Antibody Fv substitutions against a Bacillus cereus DHH family phosphoesterase

The target was a DHH family phosphoesterase from Bacillus cereus: YYLYNCVSWKTSFLHRLYQRFQTGSKAFTDRSMQEVAKISAIITEQQEHAITYFVIENDDKLQCILACGKTVTLDMNALLKDALPAIEGKGGGNKKSARGGGKAVMNGDEFLNQLVSSLQSAV

The starting Fv, with each chain numbered sequentially, was: VH: QVQLVQSGAEVKKPGASVKVSCKAFGYTFTSYEIHWVRQAPGQGLEWVGWINPKSGKTNYAQKFQGRVTMTRDTSISTAYMELSRLRSDDTAVYYCARMNDWSFAFDIWGQGTMVTVSS VL: DIQMTQSPSSVSASVGDRVTIACRASESIYRFLNWYQQRPGKAPQLLIYAADVLESGVPSRFSGSGSGTDFTLTINSLQPEDFATYYCQQTLSDQWTFGGGTKLEIK

The two are predicted to dock like this:
């Protein structure tokens, strides 16, 4: 059970990460950070092996949420910290969940690719 | 300096309305929701609702639905909360607060506006 | 609405003590919980968001824990300036709610 991109998210990144962890990723436009955070919390609560990394693109900013289920040993806050400089961003969290935001200096898909790259480097 | 500055204290009679202002300084007003929280004397905090200053969209606590209206004027970076059909148990300090949109927490608060409703 | 129950309603402690304050949600709120401190006559101030993330500038003697329905705020090595009322708040639903508060009195 996974979220494909509602429009046309690239499934090749998900397939590679999925072989080790169950993952869901998506770039959202015109959605509130709170709505996306709820989706992430529900997925990772229900699916203990899941990793979610969602990007929210609004007019002037990018925001992101990284979260994982209880059996995942990757540190979500550490992954976030690696990605935030690319958007001059700030954020915080713990090993299981981290949130942040910064400047829209790139589109949401480009930033999502950087998050995926950071995750791939950690696996 | 990031801050929220509220209008002064109000004294009202039951049945009247009150409108409290909240002016933002030091940040982009339209980028963050403004929430309103009240506190009756000696009591706890009670959430009243929020407004998105960019869109004007609002969401009100169920208790205040039909009596509260939240508005803003983006040209002067000011949010407003109007409470109508006042009654004595509306006596409280009314705070505005900025919601940080990745922490979902009120990281900046106004100084509070005392509204007293007495006959 | 999600009900937030804090306990105790008040506590007395000495400087240097460790104090814990509990907050319980009527249904799972995952980690959508904040803690605020309100000193007498002042507006509340954010201490902790997302259950256990310390806000910038908050002393490390404060910590939060929990997920789901049961949460705690811990103050280690209590200081005189920690005399205040503490509130938890859930942010999961679109009807945001606070706990009733815990008043901390320092002897």
């Amino acid at each position: 059970y996974y979220l494909y991109n509602c429009v046309s998210w690239k499934t090749s990144f998900l397939h590679r990460l999925y072989q080790r962890f169950q993952t869901g990723s998506k770039a959202f436009t015109d959605r509130s950070m709170q709505e996306v955070a709820k989706i992430s919390a529900i997925i990772t609560e229900q699916q203990e092996h899941a990793i979610t990394y969602f990007v929210i693109e609004n007019d002037d900013k990018l925001q992101c949420i990284l979260a994982c289920g209880k059996t995942v040993t990757l540190d979500m806050n550490a992954l976030l910290k690696d990605a935030l400089p690319a958007i001059e961003g700030k954020g915080g969290g713990n090993k299981k969940s981290a949130r942040g935001g910064g400047k829209a200096v790139m589109n949401g898909d480009e930033f999502l690719n950087q998050l995926v790259s950071s995750l791939q480097s950690a696996v | 300096q990031v801050q929220l500055v509220q209008s002064g204290a109000e004294v009202k009679k039951p049945g009247a309305s009150v409108k409290v202002s909240c002016k933002a300084f030091g940040y982009t007003f339209t980028s963050y929701e403004i929430h309103w929280v009240r506190q009756a004397p000696g009591q706890g905090l009670e959430w009243v609702g929020w407004i998105n200053p960019k869109s004007g969209k609002t969401n009100y606590a169920q208790k205040f639905q039909g009596r509260v209206t939240m508005t803003r004027d983006t040209s002067i970076s000011t949010a407003y909360m109007e409470l109508s059909r006042l009654r004595s148990d509306d006596t409280a300090v009314y705070y505005c607060a900025r919601m940080n949109d990745w922490s979902f927490a009120f990281d900046i608060w106004g100084q509070g506006t005392m509204v007293t409703v007495s006959s | 609405d999600i009900q937030m129950t804090q306990s105790p309603s008040s506590v007395s402690a000495s400087v240097g003590d460790r104090v814990t304050i509990a907050c319980r949600a009527s249904e799972s709120i995952y980690r959508f919980l904040n803690w605020y401190q309100q000193r007498p006559g002042k507006a509340p101030q954010l201490l902790i968001y997302a259950a256990d993330v310390l806000e910038s500038g908050v002393p490390s003697r404060f910590s939060g824990s929990g997920s789901g329905t049961d949460f705690t705020l811990t103050i280690n090595s209590l200081q005189p300036e920690d005399f205040a009322t503490y509130y938890c708040q859930q942010t999961l639903s679109d009807q945001w709610t606070f706990g009733g508060g815990t008043k901390l009195e320092i002897k």

All structures and binding changes described here were predicted by computation, and none was observed in an experiment.

The first design carried light-chain Thr91→Tyr in CDR-L3, and its predicted affinity was lower than that of the starting Fv. The threonine had made a backbone hydrogen bond to target Gln34, whereas the tyrosine variant could not be placed reliably on the target. The ring may have been too bulky for the position, though that remained a guess.

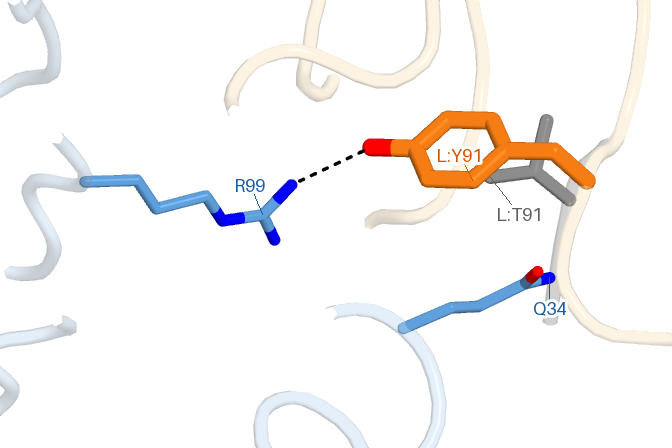
Light-chain Thr91→Tyr beside target Gln34 and Arg99, with the old side chain in gray, the new one in orange and target residues in blue. Here and below, any dashes link polar atoms that lie close in one sampled model; the text counts only contacts that most of the models share.

Heavy-chain Ser103→Thr, in CDR-H3, gave a far lower predicted affinity than the start. The serine had formed a backbone hydrogen bond to target Arg99, and with threonine the binding mode became uncertain. Threonine adds only a methyl group, but branching so near the main chain might have crowded the loop or altered its conformation.

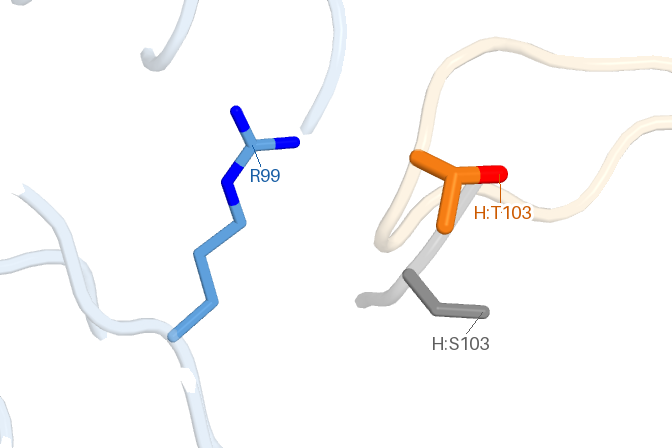
Heavy-chain Ser103→Thr with target Arg99.

With light-chain Trp96→Tyr in CDR-L3, predicted affinity was again far lower, and the starting Fv remained the running best. The tryptophan had only grazed target Gln34, and the variant gave no dependable complex. So slight a contact did not explain the loss; perhaps the indole supported the surrounding antibody loops.

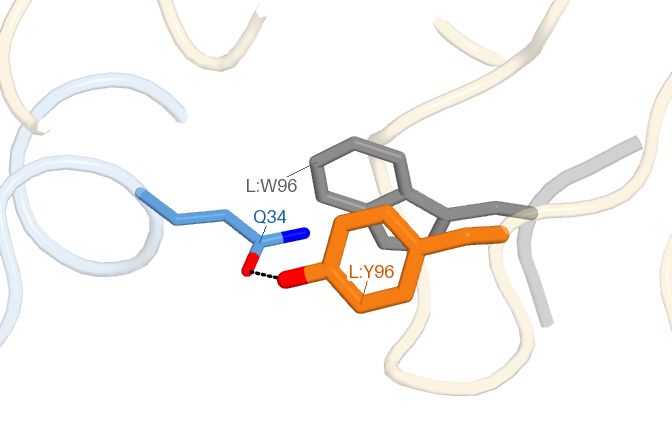
Light-chain Trp96→Tyr with target Gln34.

Light-chain Leu92→Trp, in the same loop, made predicted affinity far higher and became the running best. The leucine had packed against target Lys38 and made a backbone hydrogen bond to it. Tryptophan kept both interactions and also reached target Ile42, one helical turn along. The broad indole probably helped by covering the aliphatic stem of the lysine and the neighboring isoleucine together.

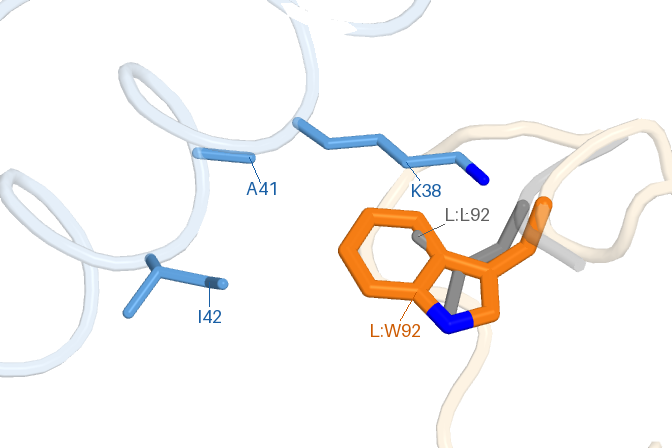
Light-chain Leu92→Trp with target Lys38, Ala41 and Ile42.

The next design made the substitution light-chain Trp92→Gly, and predicted affinity came out far lower than for the running best. No trustworthy arrangement of the complex emerged. Glycine could in principle still make the backbone hydrogen bond, but it has no side chain to lay against target Lys38 and Ile42, and it may also have loosened the loop.

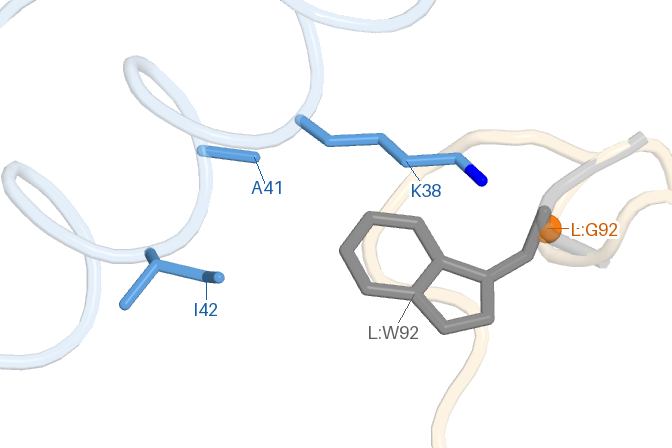
Light-chain Trp92→Gly, with the variant overlaid on the earlier design's pose, beside target Lys38, Ala41 and Ile42.

In CDR-L2, light-chain Val53→Tyr led to a far lower predicted affinity. In the running best the valine rested against target Gly93, while the tyrosine spread over target Gly92, Gly93 and Asn94. Touching more of the target was therefore no benefit, and the contacts alone did not say why. Possibly a large ring sat awkwardly against this glycine-rich strand, whose surface is mostly backbone.

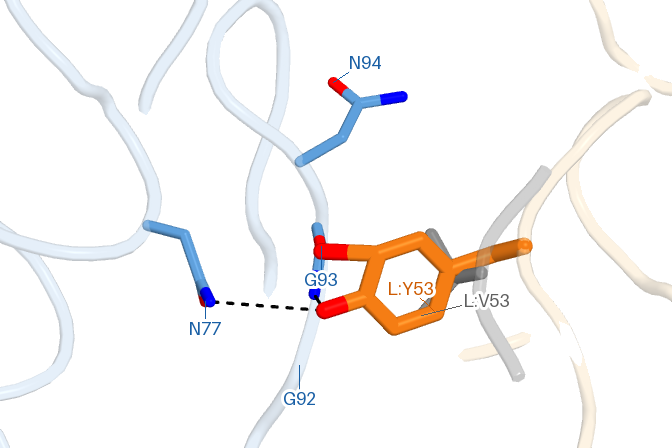
Light-chain Val53→Tyr with target Asn77, Gly92, Gly93 and Asn94.

At the same position, light-chain Val53→Gly left predicted affinity lower than in the running best. Glycine gave up the contact with target Gly93 and found no lasting replacement, and new packing between heavy-chain Asp101 and target Lys61 did not compensate. Together, the two substitutions suggested that a compact side chain suited this spot, just large enough to reach the strand.

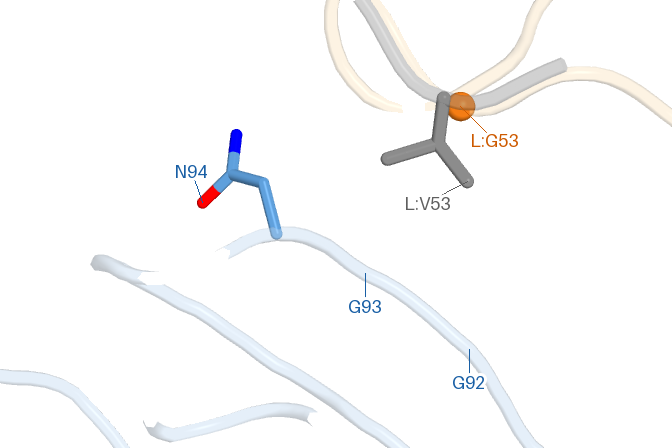
Light-chain Val53→Gly with target Gly92, Gly93 and Asn94.

Light-chain Trp92→Asp produced a design of far lower predicted affinity. An acid near target Lys38 might have been expected to form a salt bridge, but the variant had no well-defined placement, whereas tryptophan had covered both that lysine and target Ile42. Taken with leucine and glycine, this implied that the position depended on nonpolar surface more than on complementary charge.

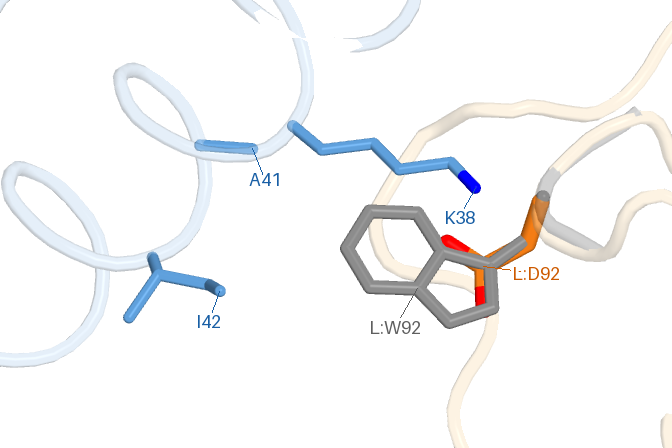
Light-chain Trp92→Asp, with the variant overlaid on the earlier design's pose, beside target Lys38, Ala41 and Ile42.

For heavy-chain Phe104→Arg in CDR-H3, predicted affinity was far lower. The phenyl ring had nestled among target Met33, Gln34, Ala37 and Arg99, spanning helix and strand. Arginine kept only target Gln34, packing against it and forming a hydrogen bond. Elsewhere, heavy-chain Asp101 traded its backbone hydrogen bond to target Gln63 for packing, and light-chain Trp92 gained a backbone hydrogen bond to target Gln34. The new polar contacts apparently could not replace the ring, and a positive charge near target Arg99 may have added to the cost.

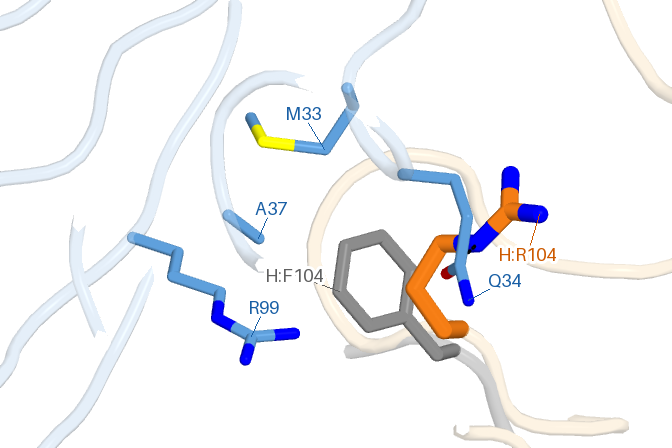
Heavy-chain Phe104→Arg with target Met33, Gln34, Ala37 and Arg99.

Light-chain Asp94→Asn in CDR-L3 gave higher predicted affinity, and this design, still carrying light-chain Trp92, became the running best. The aspartate had made no persistent contact with the target, and the asparagine just brushed target Lys38. Heavy-chain Met99 also began to pack against target Gln34. Removing a negative charge near a lysine is not an obvious gain, so the effect may have been indirect, through a small adjustment of the loops.

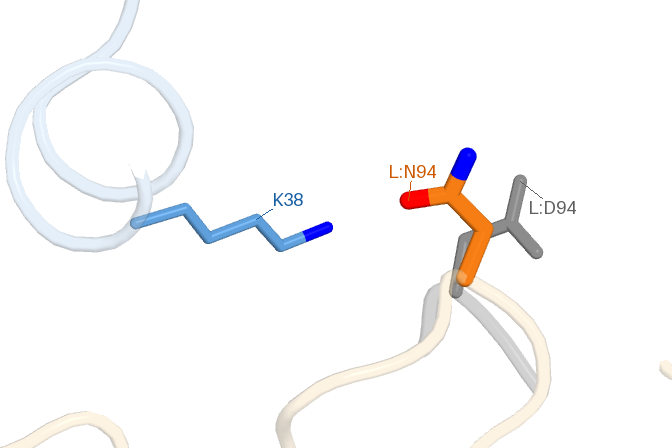
Light-chain Asp94→Asn with target Lys38.

Next door, light-chain Ser93→Phe had a far lower predicted affinity than the new running best. The serine had lightly touched target Lys38, while the phenylalanine found no stable partner on the target. The packing of heavy-chain Met99 on target Gln34 disappeared, as did the backbone hydrogen bond between heavy-chain Asp101 and target Gln63. These losses in the other chain suggested that the added bulk disturbed how the Fv was seated.

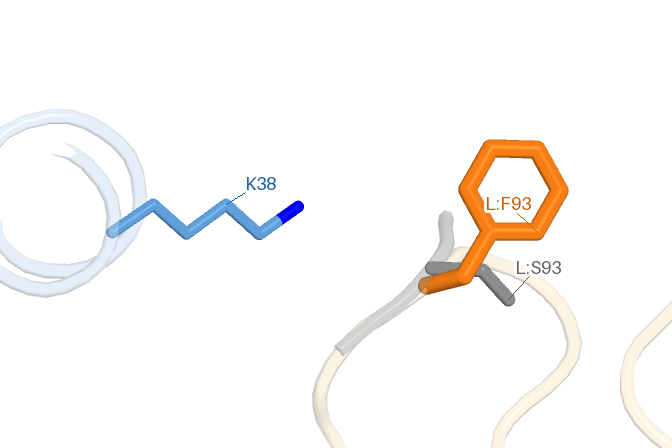
Light-chain Ser93→Phe with target Lys38.

When heavy-chain Trp102→Gln was introduced in CDR-H3, predicted affinity was far lower. The tryptophan had lain across target Lys90, Gly91, Arg99 and Gly100, with a backbone hydrogen bond to that arginine. The glutamine variant could not be positioned with any certainty. Glycines leave a strand's backbone exposed to a flat ring, and a flexible polar side chain was presumably a poor substitute.

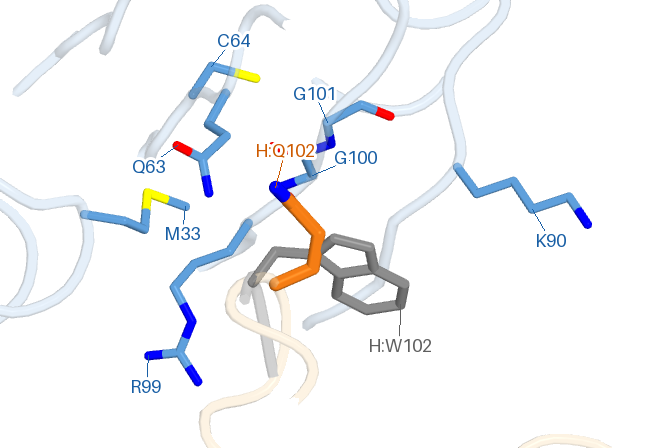
Heavy-chain Trp102→Gln, with the variant overlaid on the earlier design's pose, among target residues including Gln63, Lys90, Arg99 and Gly100.

Light-chain Asp52→His in CDR-L2 resulted in lower predicted affinity. Aspartate had both hydrogen-bonded to and packed against target Asn94, and histidine retained only the hydrogen bond. Heavy-chain Met99 also lost its packing on target Gln34, and heavy-chain Ser103 its backbone hydrogen bond to target Arg99. The short carboxylate seemed to fit better than the ring, even though either could supply a hydrogen bond.

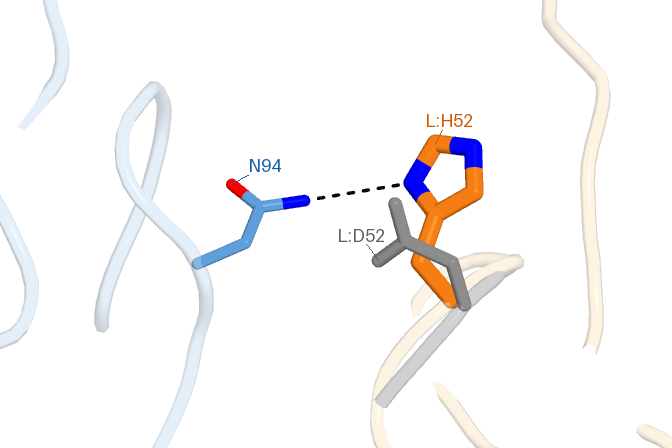
Light-chain Asp52→His with target Asn94.

The design with heavy-chain Trp102→His was far lower in predicted affinity than the running best. Histidine held none of the tryptophan's contacts with the target strands, and the Fv shifted on the target. The salt bridge from heavy-chain Lys54 to target Asp59 was lost, along with the packing of heavy-chain Met99 on target Gln34 and the backbone hydrogen bond from heavy-chain Asp101 to target Gln63. Since neither glutamine nor a smaller aromatic ring sufficed, the full indole appeared to anchor the binding mode.

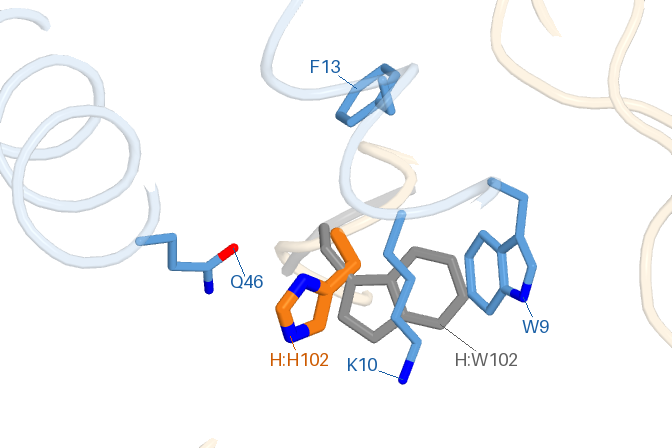
Heavy-chain Trp102→His, with the old binder overlaid on the new pose, beside target Trp9, Lys10, Phe13 and Gln46.

The best design overall carried light-chain Leu92→Trp and Asp94→Asn, with the heavy chain unchanged. Its predicted affinity was far higher than that of the starting Fv, and its interface was modelled with confidence.

Its sequence was: VH: QVQLVQSGAEVKKPGASVKVSCKAFGYTFTSYEIHWVRQAPGQGLEWVGWINPKSGKTNYAQKFQGRVTMTRDTSISTAYMELSRLRSDDTAVYYCARMNDWSFAFDIWGQGTMVTVSS VL: DIQMTQSPSSVSASVGDRVTIACRASESIYRFLNWYQQRPGKAPQLLIYAADVLESGVPSRFSGSGSGTDFTLTINSLQPEDFATYYCQQTWSNQWTFGGGTKLEIK

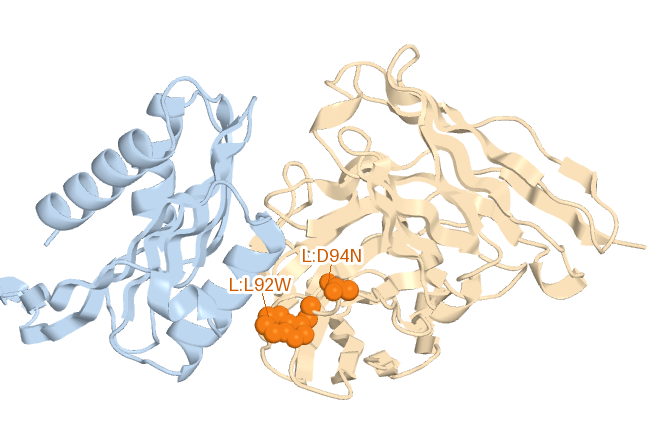
The whole final complex, with the target in pale blue, the binder in pale orange and the side chains that differ from the start as orange spheres.

Against this target, the predictions favored large aromatic side chains at three positions: heavy-chain Trp102 on the glycine-rich strands, heavy-chain Phe104 between the helix and target Arg99, and light-chain Trp92 across target Lys38 and Ile42. They also preferred compact light-chain Val53 against target Gly93, light-chain Asp52 beside target Asn94, and a neutral amide over an acid at light-chain position 94.

Other contacts in the best design were never tested by substitution. Light-chain Tyr30 and Phe32 lined the target helix, heavy-chain Lys54 and Asp101 formed salt bridges with target Asp59 and Lys61 respectively, and heavy-chain Ser31 made a backbone hydrogen bond to target Lys61.

The predictions disfavored smaller, polar or charged replacements for the three aromatic anchors, even where a new hydrogen bond formed. They also went against extra bulk at light-chain positions 53, 91 and 93 and heavy-chain position 103, glycine at light-chain position 53, and tyrosine in place of light-chain Trp96, however little that tryptophan touched the target.